# Designing a nanobody against a Fluviicola lysozyme inhibitor domain protein

The target is a C-type lysozyme inhibitor domain-containing protein from Fluviicola.

Target sequence: MKKNVLALLSILFLFSCGNNDSVFKKNRNMEFNCENDFKVHFKESTTITNSDSTTTISVSVKSKNLNEEYIMQQVRAASGVKYATKDGKFIFWEHQGEFSFGTEDSTYCLCE

Starting nanobody, numbered sequentially along the chain: EVQLVESGGGLVQAGGSLRLSCVASGITLSNNMNAWYRQPPGNERDWVATILKSILWYADSVKGRFTVSRDNAKNTLYLQMNSLEPEDTATYYCWDVTNGIWGQGTLVTVSS

All structures and binding effects described here are computed predictions, not measurements.

## Round 1: S54I, V97G, T98A

Problem: Would this variant be preferred over the starting design, our first reference?

Solution: No, the reference is predicted to bind far better. In its CDR3, Val97 rests against target Gly88 and Thr98 against target Arg76, while CDR2's Ser54 only grazes target Asp52. Shortening both CDR3 side chains may remove support, but the variant cannot be placed reliably, so its contacts are unknown.

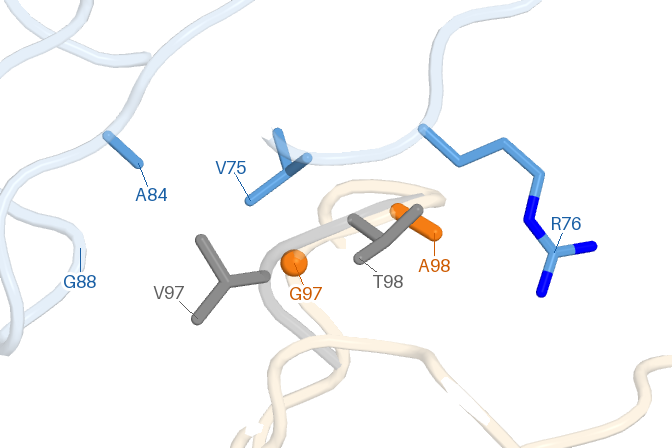
V97G and T98A overlaid on the reference pose, with old side chains gray, new ones orange, and target Val75, Arg76, Ala84 and Gly88 blue. In every panel, a dashed line is a polar contact in that particular model; some don't hold up in repeat predictions, and the text doesn't count them.

## Round 2: N32P, G100Q

Problem: True or false: these swaps would favor binding.

Solution: False; they are predicted to disfavor it strongly, leaving no dependable pose. Asn32 in CDR1 and Gly100 in CDR3 only brush target Arg76 and Glu104, respectively. Adding proline and removing glycine both restrict the backbone, so loop shape may be the trouble.

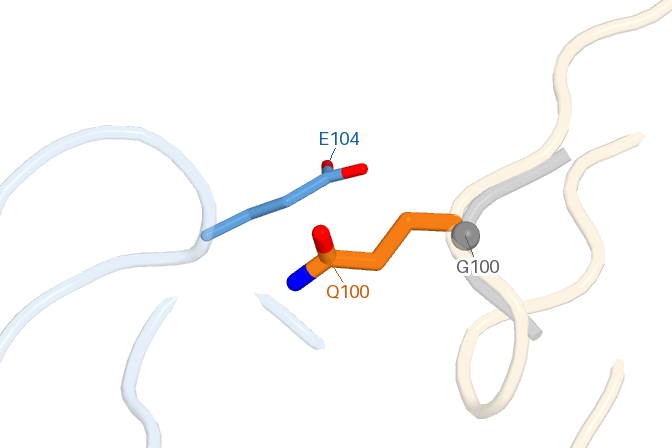
G100Q overlaid on the reference pose near target Glu104.

## Round 3: N31H, T98V, G100R

Problem: Should this be considered a gain-of-binding variant?

Solution: No, it loses much predicted binding, and its placement is uncertain. CDR1's Asn31 only skims target Arg76. Valine keeps Thr98's shape but lacks its hydroxyl, and arginine adds bulk at 100. Any charge attraction to target Glu104 fails to rescue the set.

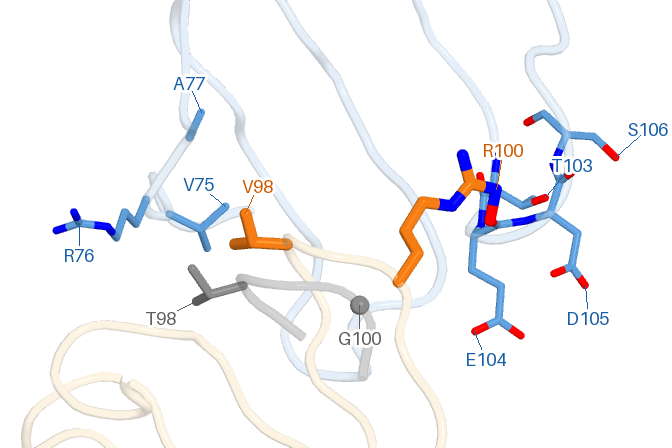
T98V and G100R with target Arg76, Glu104 and their neighbors.

## Round 4: M33Y, L52I, K53N

Problem: I only have budget for variants that improve binding. Does this one qualify?

Solution: It doesn't; predicted binding falls sharply. In the reference, CDR1's Met33 nestles against target Gln73, Val75 and Ala84. In CDR2, Leu52 meets target Gln73 and Lys53 hydrogen-bonds to the backbone of target Ser53. A rigid ring may fit poorly where methionine bends, though no credible pose emerges to check this.

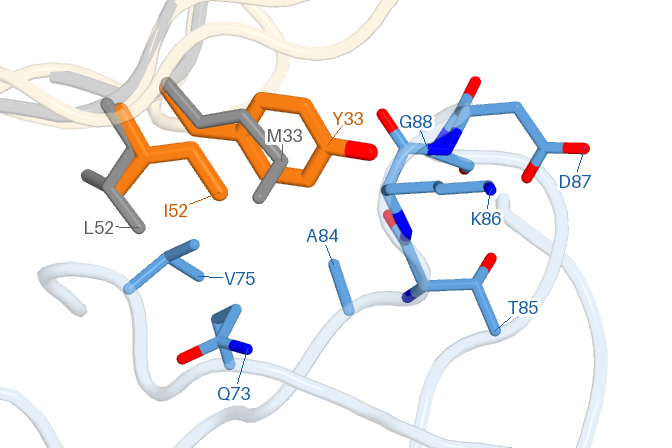
M33Y and L52I overlaid on the reference pose near target Gln73, Val75 and Ala84.

## Round 5: L52Y, G100S

Problem: How does this pair change binding?

Solution: It erodes predicted binding severely. Tyrosine enlarges the side chain facing target Gln73, and serine adds a hydroxyl near target Glu104. The variant's position is unresolved, so contacts do not explain the loss.

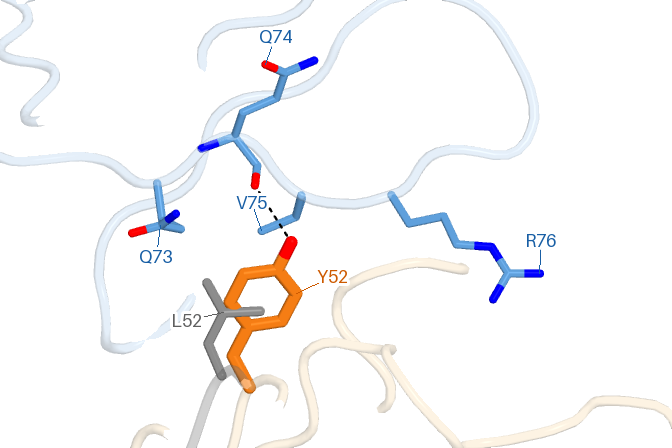
L52Y beside target Gln73, Gln74, Val75 and Arg76.

## Round 6: L52T, I55P, T98Q

Problem: Following these swaps, how does the binder compare with the reference?

Solution: It is expected to bind far worse, with no trustworthy pose. The replaced residues all touch the target: Leu52 at Gln73, Ile55 at Thr54 and Thr98 at Arg76. A smaller side chain and a proline could unsettle CDR2, but the glutamine may also contribute.

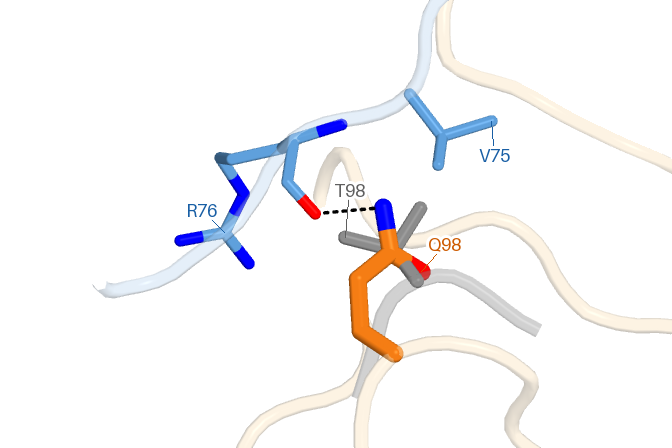
T98Q beside target Val75 and Arg76.

## Round 7: N31S, N32D, L52I

Problem: Would this variant be preferred over the reference?

Solution: No, the reference is predicted to bind far better. Both asparagines lie at the fringe of target Arg76, which aspartate could attract, while isoleucine reshapes the contact with target Gln73. No convincing complex forms in the model, and the cause is unclear.

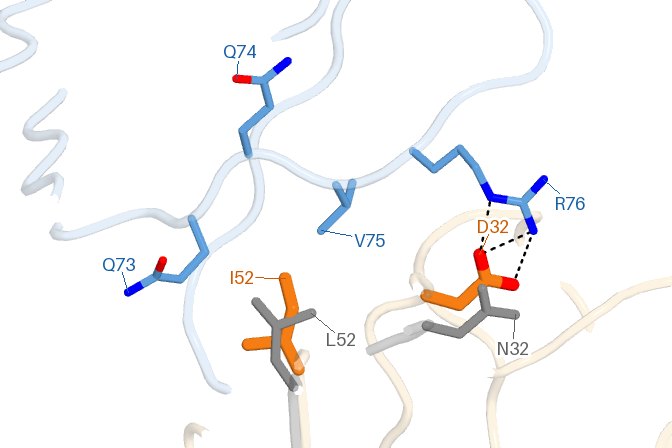
L52I and N32D with target Gln73, Gln74, Val75 and Arg76.

## Round 8: T98S, N99D, G100S

Problem: True or false: these CDR3 swaps would favor binding.

Solution: True; predicted binding improves. Ser98 keeps threonine's contact with target Arg76 and adds a hydrogen bond to its backbone. Asp99 brings a negative charge just within reach of that arginine, where Asn99 made no lasting contact. Ser100 brushes target Lys82 as well as Glu104. The new hydrogen bond may help, though the credit is shared. This variant becomes the reference.

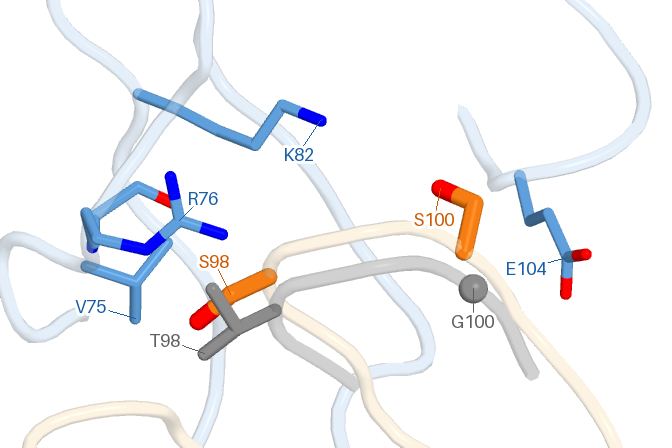
T98S and G100S with target Val75, Arg76, Lys82 and Glu104.

## Round 9: N32Q, S98G

Problem: Should this be considered a gain-of-binding variant?

Solution: Yes, it gains predicted binding. Gln32 lies against target Arg76, where Asn32 made a hydrogen bond. Gly98 gives up serine's hold on that arginine and bonds through its backbone to target Lys82.

The neighbors respond too: binder Asp96 forms a salt bridge with Arg76, Asp99 settles against it, and Ser100 hydrogen-bonds to target Glu104. Glycine's flexibility may let CDR3 seat these groups better. Both swaps join the reference.

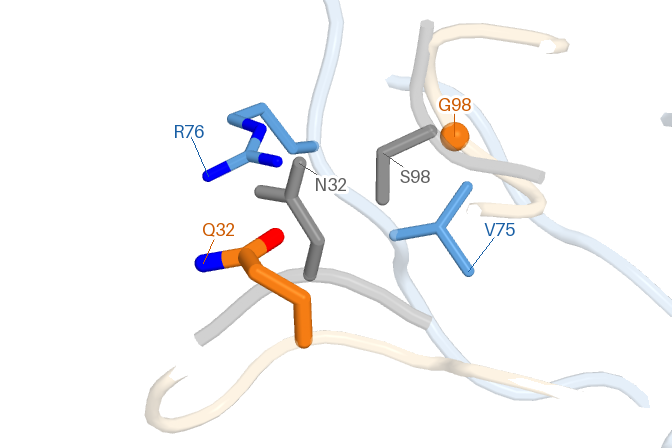
S98G and N32Q beside target Val75 and Arg76.

## Round 10: T50S, G98Y

Problem: On a budget reserved for improvements, does this pair qualify?

Solution: It doesn't; predicted binding drops steeply. Ser50 in CDR2 keeps threonine's hydrogen bond to the backbone of target Lys86 but loses the snug fit against it. Tyr98 reaches target Arg76 and Ala77 but forfeits the bond to target Lys82. Binder Asp96 and Thr28 also lose their salt bridge and backbone hydrogen bond to Arg76, suggesting that the ring displaces useful polar contacts.

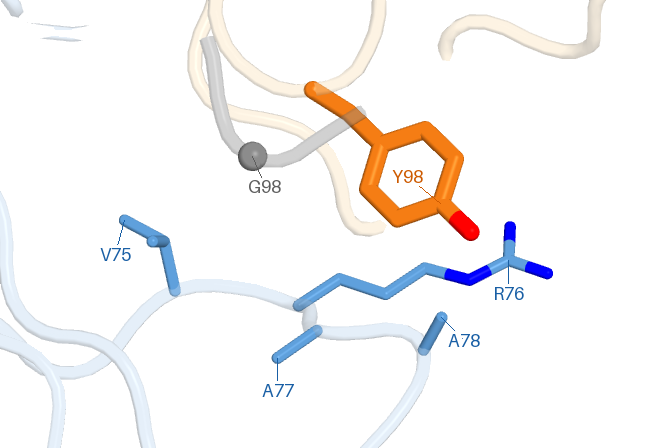
G98Y with target Val75, Arg76, Ala77 and Ala78.

## Round 11: T28I, M33S, D99I

Problem: How do these swaps change binding?

Solution: They erode predicted binding. CDR1's Ile28 lacks Thr28's backbone bond to target Arg76. The short Ser33 keeps target Val75 but no longer reaches Gln73. Ile99 trades Asp99's salt bridge with Arg76 for contact with target Ala77 and Ala78, and Asp96's bridge disappears too. Nonpolar contact seems a poor substitute for this charge pairing.

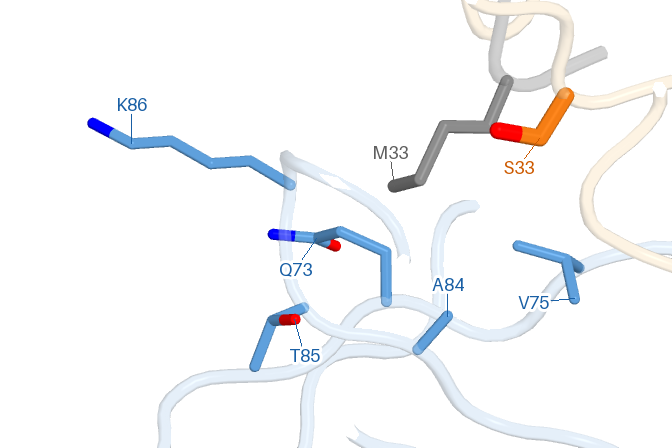
M33S with target Gln73, Val75, Ala84, Thr85 and Lys86.

## Round 12: N31D, L52Y, G98S

Problem: Following these swaps, how does the binder compare with the reference?

Solution: It is predicted to bind comparably. Position 31 stays clear of the target. Tyr52 keeps leucine's contact with target Gln73 and adds a hydrogen bond to the Gln74 backbone. Ser98 retains the bond to target Lys82, touches Val75 and bonds to the Arg76 backbone. However, binder Asp99 eases off Arg76, and Lys53 loses its bond to target Ser53. Gains and losses may cancel, and the reference stays.

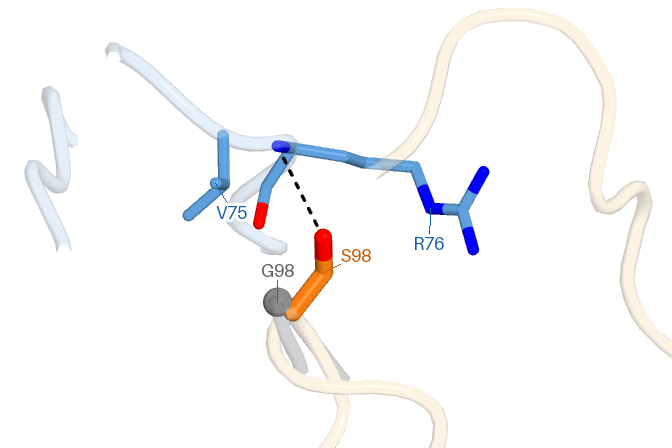
G98S beside target Val75 and Arg76.

## Round 13: M33L, K53R, G98S

Problem: Would this variant be preferred over the reference?

Solution: No, the reference is predicted to bind far better. Leu33 keeps methionine's contacts and adds target Lys86, but Arg53 loses lysine's bond to target Ser53. Ser98 touches target Val75 and Arg76, this time without bonding to Lys82, and binder Asp99 again eases off Arg76. The lost hydrogen bonds may matter, though no single swap is isolated.

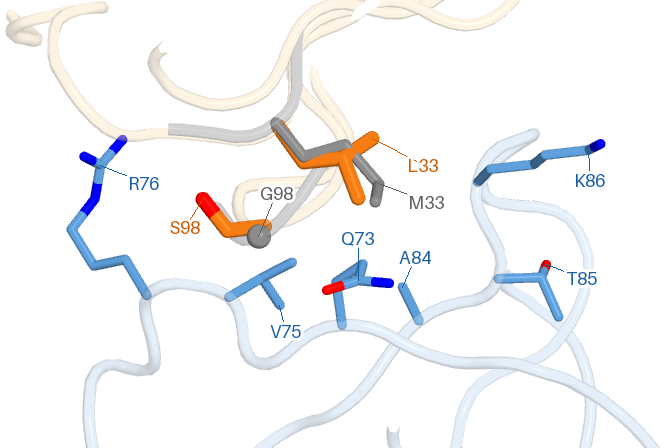
M33L and G98S with target Gln73, Val75, Arg76 and Lys86.

## Round 14: S30E, Q32D, L52Y

Problem: True or false: these swaps would favor binding.

Solution: True; predicted binding rises. Where Gln32 simply leaned on target Arg76, Asp32 adds a salt bridge and a hydrogen bond to its backbone. Tyr52 again bonds to the backbone of target Gln74, while CDR1's Glu30, like the serine before it, makes no stable contact. Binder Met33 extends to target Thr85 and Lys86, although Lys53 loses its bond.

Since Tyr52 also appeared in round 12's tie, Asp32 is the likelier driver. Both featured in early losses, so context seems to matter. All three swaps enter the reference.

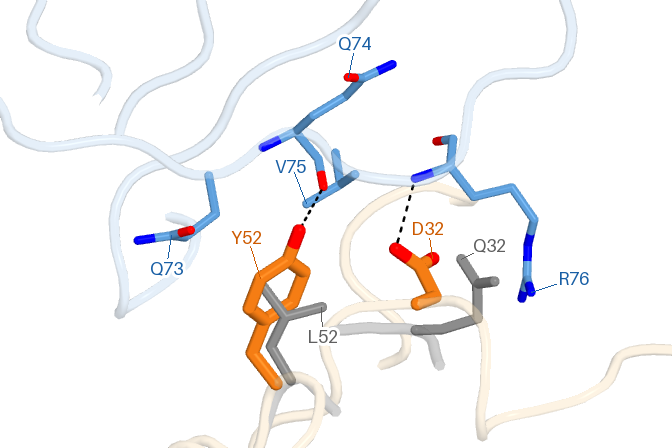
Q32D and L52Y with target Gln73, Gln74, Val75 and Arg76.

## Round 15: D99Q, S100T

Problem: Should this be considered a gain-of-binding variant?

Solution: No, it loses much predicted binding. Neutral Gln99 cannot reproduce aspartate's salt bridge and drifts from target Arg76. Thr100 keeps a hydroxyl yet loses serine's hydrogen bond to target Glu104, perhaps because its extra methyl alters the fit.

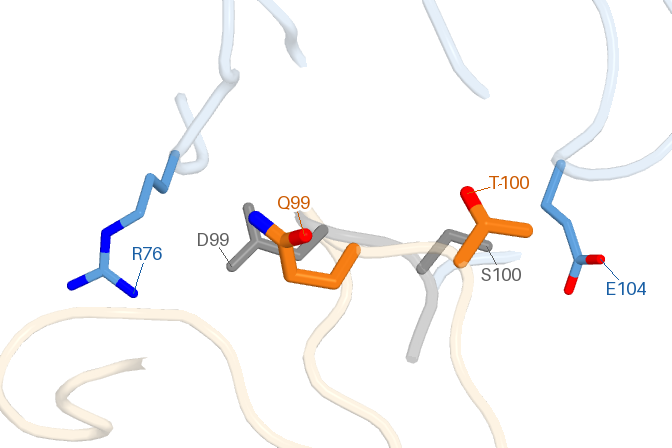
S100T and D99Q with target Arg76 and Glu104.

## Round 16: D32N, G98S

Problem: If I can only afford improved variants, does this pair qualify?

Solution: It doesn't; predicted binding goes down sharply. Asn32 still hydrogen-bonds to target Arg76 but lacks the charge for a salt bridge. Ser98 touches Arg76 and loses glycine's bond to target Lys82. Binder Thr28 also releases Arg76, and Met33 withdraws from target Thr85 and Lys86. These losses apparently outweigh Lys53's restored bond.

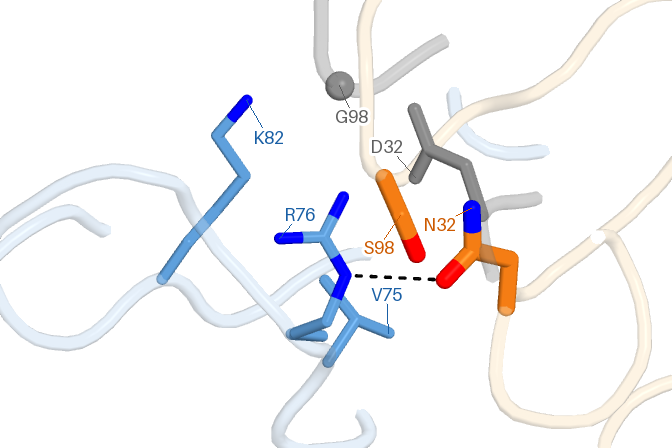
G98S and D32N with target Val75, Arg76 and Lys82.

## Round 17: M33F, T50G, G98H

Problem: How do these swaps change binding?

Solution: They erode predicted binding severely. Phenylalanine stiffens the side chain facing target Val75, glycine removes the one against target Lys86, and histidine adds bulk where Gly98 bonds to target Lys82. Any of these could hurt, and the pose is too uncertain to separate them.

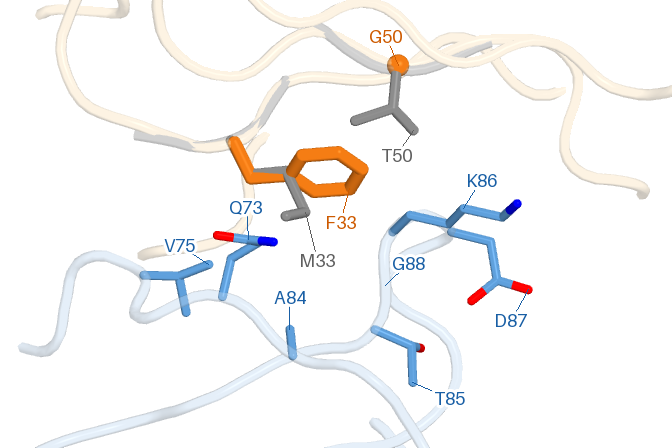
M33F and T50G overlaid on the reference pose near target Gln73, Val75 and Lys86.

## What this target wants from a binder

The best design comes from round 14 and carries S30E, N32D, L52Y, T98G, N99D and G100S relative to the start. It has a confidently modelled interface and is predicted to bind far better than the starting nanobody.

Final sequence: EVQLVESGGGLVQAGGSLRLSCVASGITLENDMNAWYRQPPGNERDWVATIYKSILWYADSVKGRFTVSRDNAKNTLYLQMNSLEPEDTATYYCWDVGDSIWGQGTLVTVSS

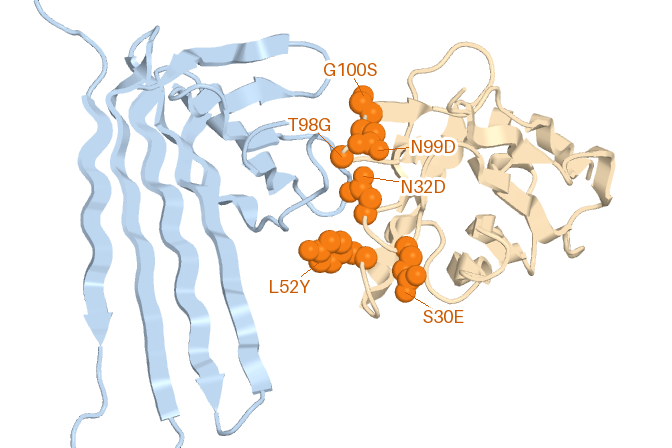
The final complex, with the target pale blue, the binder pale orange and side chains that differ from the start as orange spheres.

The predictions favor negative charge around target Arg76, supplied by binder Asp32, Asp96 and Asp99 and supported by Thr28's backbone. They also favor small CDR3 residues: Gly98, whose backbone bonds to target Lys82, and Ser100, which joins Trp102 in hydrogen-bonding to target Glu104. Serine at 98 is tolerated only in some combinations.

Along target Gln73 to Val75 and Thr85 to Gly88, the favored binder offers flexible Met33, the close-fitting Thr50 and Val97, and aromatic Tyr52. Tyr37, Trp47, Trp57 and Trp95 complete that surface, though their replacement is untested.

The predictions argue against neutralizing positions 32 or 99, putting bulky side chains at 98 or 100, shrinking Thr50 or replacing Met33. Because every round combines swaps, these preferences remain inferences about groups of changes.